# An antibody Fv against a *Nocardia* recombinase domain

The starting design is an antibody Fv that sits with its CDR-H3 against a resolvase/invertase-type recombinase catalytic domain-containing protein from *Nocardia mangyaensis*. Every structure and binding outcome here is computed, not measured.

Target: MKPTAIGYLRSDISGTAQNWDEIRIRSLAKRYGYDLAKTIVCTPRTSDPITRLITTAHRTAAETVFTPHLAHLGTELPNALIRTCDVITVNDENTYARTYFVFASPTVIT

Starting design: VH: QVQLVQSGAEVKKPGSSVKVSCKASGGSILVVIISWVRQAPGQGLEWMGGIFPKKGSTNYAQKFQGRVTITADESTSTAYMELSSLRSEDTAVYYCARARILMGVILFWGQGTLVTVSS VL: DIQMTQSPSSLSASVGDRVTITCRASQSVSDYLNWYQQKPGKAPKLLIYAADLLQSGVPSRFSGSGSGTDFTLTISSLQPEDFATYYCQQTYSSTWTFGQGTKVEIK

Numbering runs sequentially along each chain. Heavy R100 through M103 lie against target R83–D86 and A97–T99. Heavy I33, W47 and F52 join light W96 around target F101, while light D31 and D52 form salt bridges with target R83. Each variant is compared with the baseline, the best design so far.

## The heavy-chain loops

What does heavy I101V do in CDR-H3?

Result: The variant is predicted to bind better and becomes the baseline. Valine packs against target A97, T99 and I109, just as isoleucine did. A smaller branched side chain may fit more comfortably, though the unchanged contacts do not explain the gain.

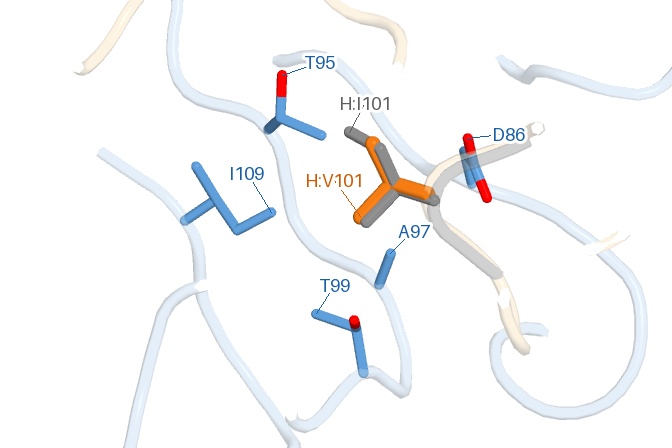
Heavy I101V near target A97, T99 and I109, with the old side chain gray, the new one orange and target residues blue. Each close-up shows one of several predicted models, with close polar atoms joined by dashes; the text counts only contacts that most of the models share.

What follows from heavy V31I/S57W/M103T?

Result: The combination is computed to be strongly unfavorable. Heavy I31 reaches beyond target Y32 to Y34 and T95, and heavy W57 packs on target F101. However, heavy T103 lacks methionine's packing and backbone hydrogen bond with target R98, and heavy W47 leaves target F101. These losses may outweigh the gains, but no substitution is isolated.

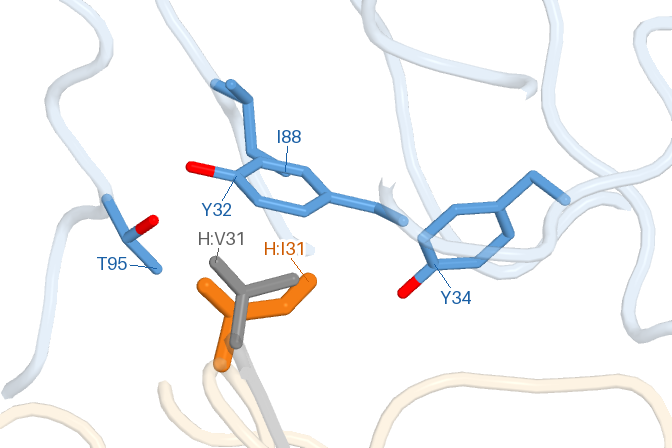
Heavy V31I beside target Y32, Y34 and T95.

How does heavy G26E/F52Y with light Y92N fare?

Result: This better predicted binder is carried forward. Heavy E26 packs on target K2, which glycine only grazed, and offers a complementary charge. Heavy Y52 retains target F101 and V102 but not I109, and light N92 still meets target Y100. Heavy R100 and V101 gain a salt bridge and a backbone hydrogen bond, respectively, with target D86. The credit belongs to the set.

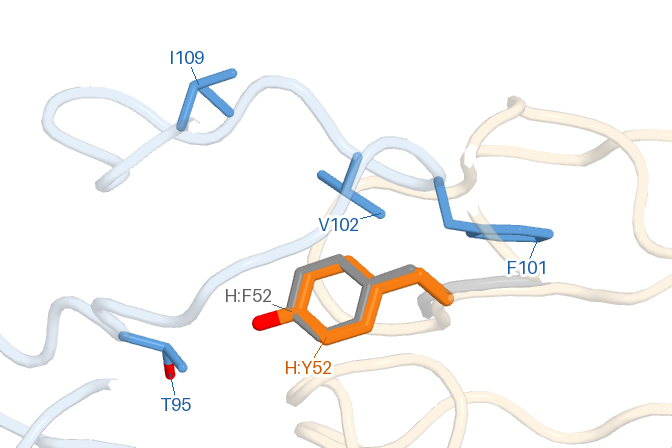
Heavy F52Y with target F101, V102 and I109.

## Around target R98 to V102

What happens with light Y32T in CDR-L1?

Result: Predicted binding is worse. Tyrosine packed against target R98 and Y100, whereas threonine only brushes R98, and the salt bridge from heavy R100 to target D86 disappears. The ring probably supplies reach and a flat surface that threonine lacks.

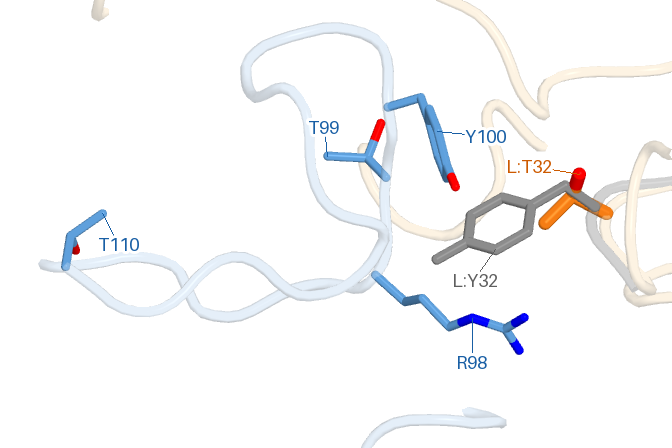
Light Y32T near target R98 and Y100.

What about heavy V101T, which exchanges a methyl for a hydroxyl?

Result: It is predicted to be severely deleterious, with no reliable bound arrangement. Valine packed on target A97 and T99 and made backbone hydrogen bonds with D86 and T99. Since isoleucine also fits here, the likely problem is burying a polar group.

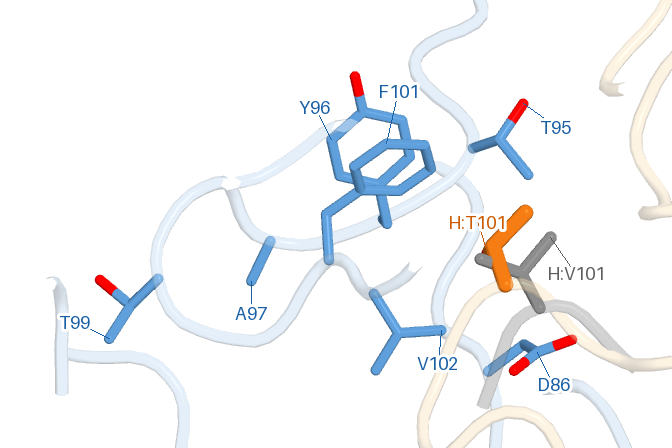
Heavy V101T among target D86, A97 and T99.

How does CDR-H2 respond to heavy K55Y?

Result: The variant is a far poorer predicted binder and cannot be placed confidently. Lysine only skimmed target V102 in this baseline, so lost contacts explain little. A rigid aromatic ring may be hard to accommodate here.

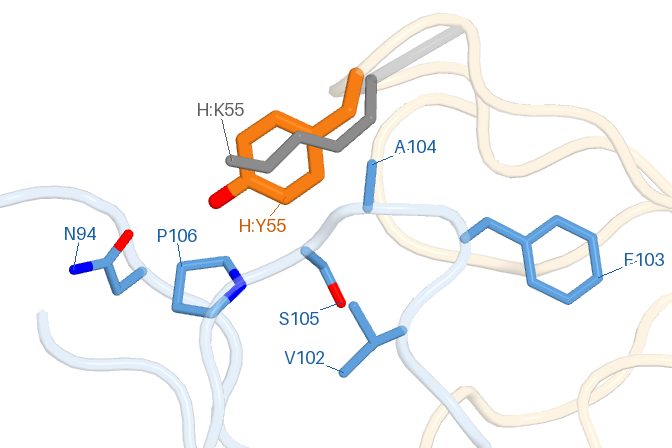
Heavy K55Y near target V102, F103 and P106.

And heavy N59V, in the same loop?

Result: The substitution is predicted to be neutral, so the baseline stands. Valine preserves the packing on target F101 without asparagine's hydrogen bond to its backbone, suggesting that this bond is dispensable.

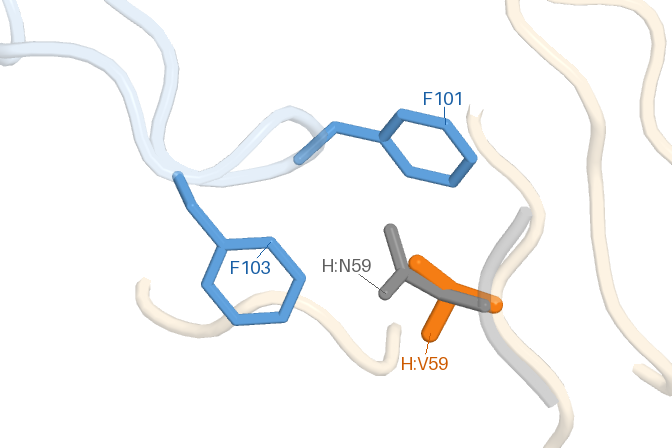
Heavy N59V beside target F101 and F103.

## The central patch and its flanks

What comes of heavy V31E/L102R with light Y32L?

Result: The variant is predicted to bind far worse, and no convincing complex emerges. Previously, heavy V31 packed on target Y32, heavy L102 on target R83–C85 and R98, and light Y32 on target R98 and Y100. An arginine near two target arginines could be repelled, but the other substitutions may matter as much.

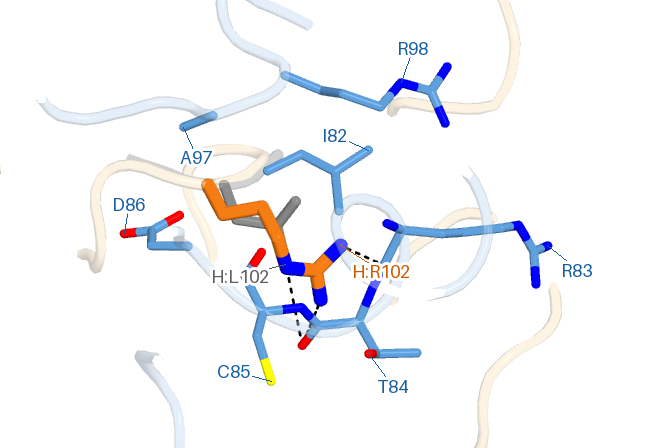
Heavy L102R among target R83, D86 and R98.

Where does heavy I33V/Y52W with light L53N lead?

Result: Computation rates it as very unfavorable. Heavy V33 still touches target F101, but heavy W52 moves from target F101 and V102 to T95 and A97. Light N53 loses leucine's packing on target R83, and heavy R100 gives up its bonds to target E63 and D86. Tryptophan may be too large, though it is not tested alone.

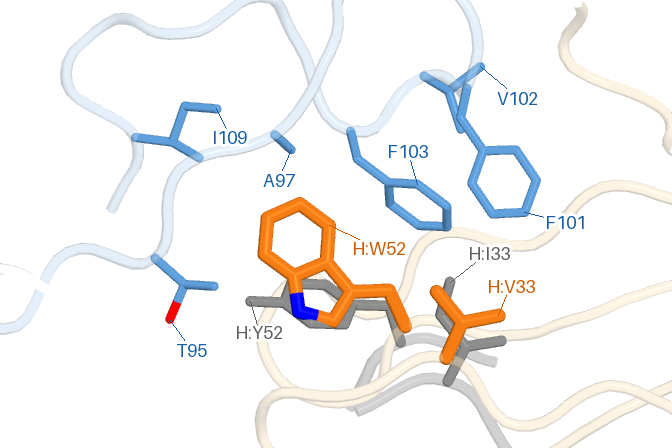
Heavy I33V/Y52W near target T95, A97, F101 and V102.

What is the effect of heavy L102S?

Result: Serine is predicted to be beneficial and enters the baseline. Leucine's packing on target R83–C85 and R98 gives way to hydrogen bonds with the backbone of I82 and R98, plus packing on A97. The backbone bond to target D86 survives. Heavy R100 trades its bonds with target E63 and D86 for one to the R83 backbone. A small hydroxyl side chain seems well suited to these accessible backbone groups.

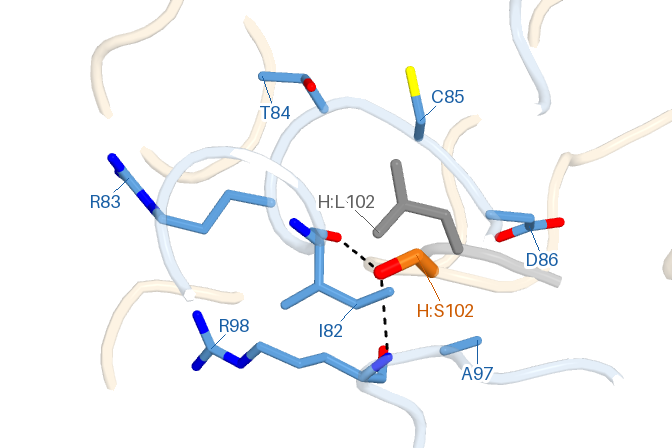
Heavy L102S with target I82, D86, A97 and R98.

## The rim and the base of CDR-H3

How does heavy K55N/S57T with light S56T compare?

Result: Predicted binding is about the same, and the baseline stays. Heavy N55 loses the hold that lysine now has on target T110, while heavy T57 remains marginal to target F101 and V102. Light T56 reproduces serine's contacts with target H58 and A61. The T110 contact appears optional.

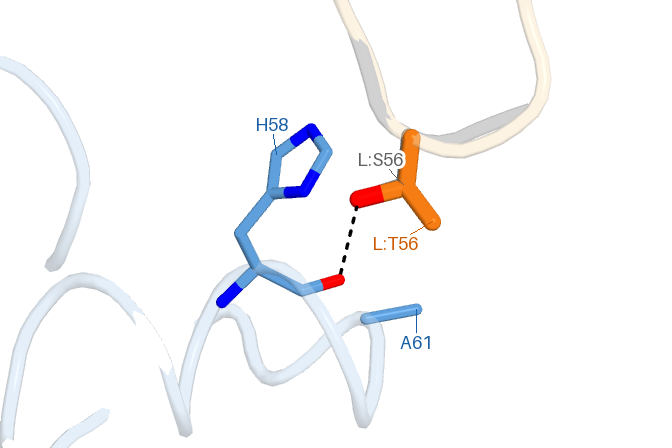
Light S56T beside target H58 and A61.

What does heavy L30T change in CDR-H1?

Result: It is computed to be neutral and is not retained. Leucine packed on target Y32, which threonine scarcely reaches. Neighboring heavy S28 and V31 may cover that ring well enough.

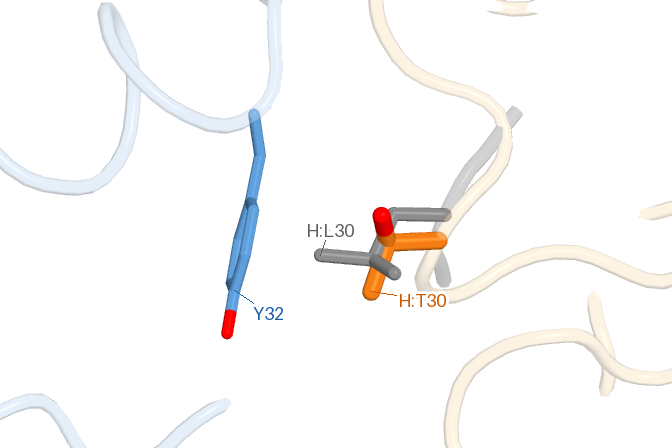
Heavy L30T next to target Y32.

What happens under heavy I51R/R100E with light Y32S?

Result: This is a much poorer predicted binder, lacking any dependable placement. Heavy I51 hardly met target F101, but heavy R100 lay against target E63 and D86 and bonded to the R83 and T84 backbone. Glutamate would put negative charge beside those acids. Light Y32S also removes the ring on target R98 and Y100, so the cause remains unresolved.

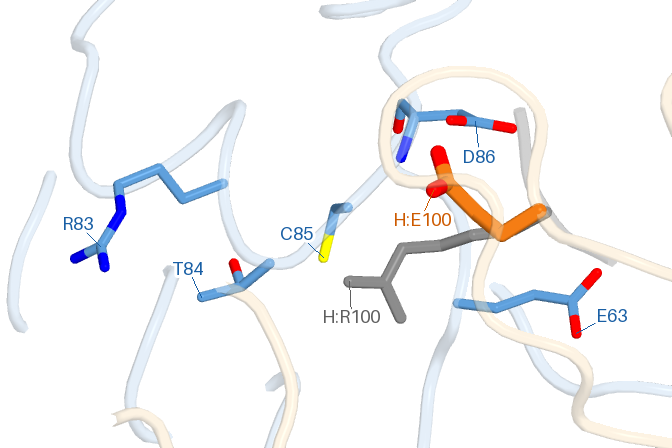
Heavy R100E, overlaid on the earlier design's pose, near target E63, T84 and D86.

## CDR-L3 and the heavy-chain periphery

What does heavy V31I/Y52F with light N92Y produce?

Result: The set is predicted to be neutral, leaving the baseline in place. Heavy I31 adds target Y34, heavy F52 matches tyrosine's packing, and light Y92 adds a hydrogen bond to target Y100. Heavy L30 meanwhile leaves target Y32. The tolerance suggests that V31I alone does not explain the earlier drop with heavy V31I/S57W/M103T.

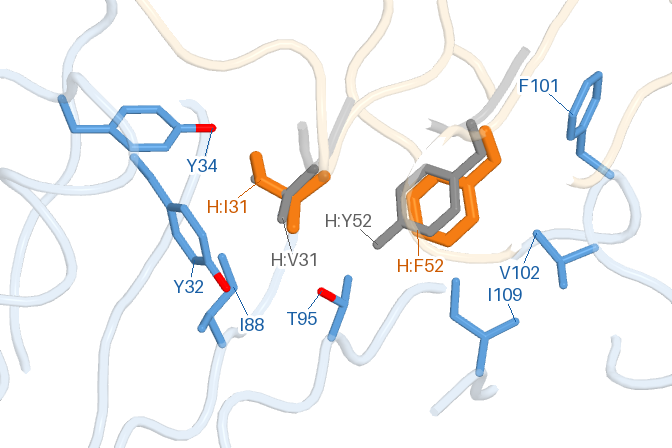
Heavy V31I/Y52F near target Y32, Y34, F101 and V102.

What about heavy E26G/K55F with light N92Y?

Result: The variant is predicted to bind much worse, in a different orientation. Heavy G26 loses glutamate's contacts with target M1, heavy F55 exchanges target T110 for V102, F103 and I109, and light Y92 shifts from target Y100 to R83. Given heavy K55Y, the aromatic ring at heavy 55 is a plausible but unproven cause.

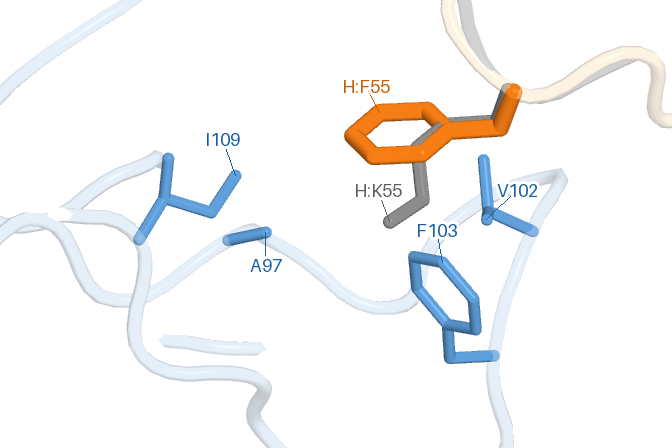
Heavy K55F near target V102, F103 and I109, with the old binder overlaid on the new pose.

How does light S93P fare?

Result: Predicted binding is essentially unchanged, so the baseline remains. Serine only grazed target Y100 and F101, and proline only grazes Y100. This position probably contributes little directly.

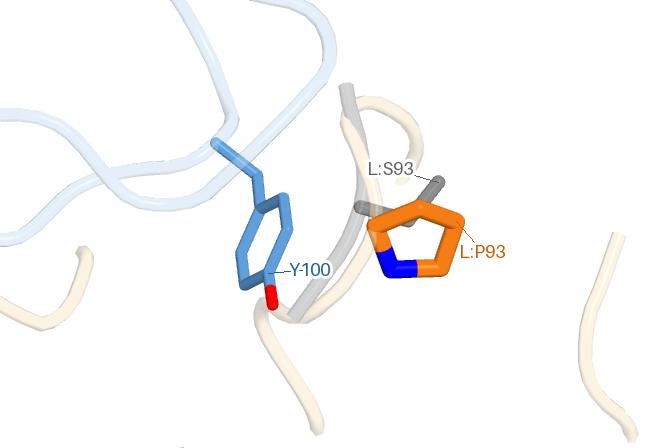
Light S93P beside target Y100.

## The whole interface

The best design carries heavy G26E/F52Y/I101V/L102S and light Y92N. It is predicted to bind far better than the start, with a confidently modelled interface.

Final design: VH: QVQLVQSGAEVKKPGSSVKVSCKASEGSILVVIISWVRQAPGQGLEWMGGIYPKKGSTNYAQKFQGRVTITADESTSTAYMELSSLRSEDTAVYYCARARVSMGVILFWGQGTLVTVSS VL: DIQMTQSPSSLSASVGDRVTITCRASQSVSDYLNWYQQKPGKAPKLLIYAADLLQSGVPSRFSGSGSGTDFTLTISSLQPEDFATYYCQQTNSSTWTFGQGTKVEIK

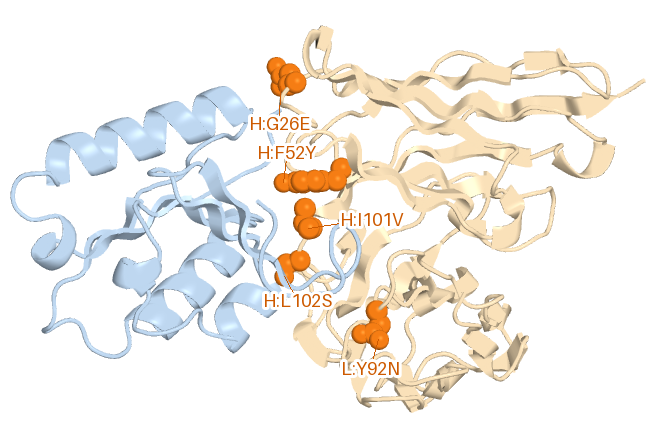
The final complex, with the target pale blue, the binder pale orange and side chains that differ from the start as orange spheres.

The predictions favor a CDR-H3 that hydrogen-bonds to the target backbone around I82–D86 and R98, with a compact hydrophobic valine at heavy 101 and a small polar serine at heavy 102. They also favor tyrosine at light 32, against target R98 and Y100.

Evidence from combined substitutions supports keeping arginine at heavy 100 near the target's acids, methionine at heavy 103, and phenylalanine or tyrosine at heavy 52 beside target F101. Light D31 and D52 complement target R83, though neither is varied. Heavy 30 and 59 and light 93 tolerate the replacements tried.

The computed results argue against threonine at heavy 101, a short side chain at light 32 and an aromatic ring at heavy 55. Less conclusively, they discourage an acid at heavy 100, arginine at heavy 102 and tryptophan at heavy 52.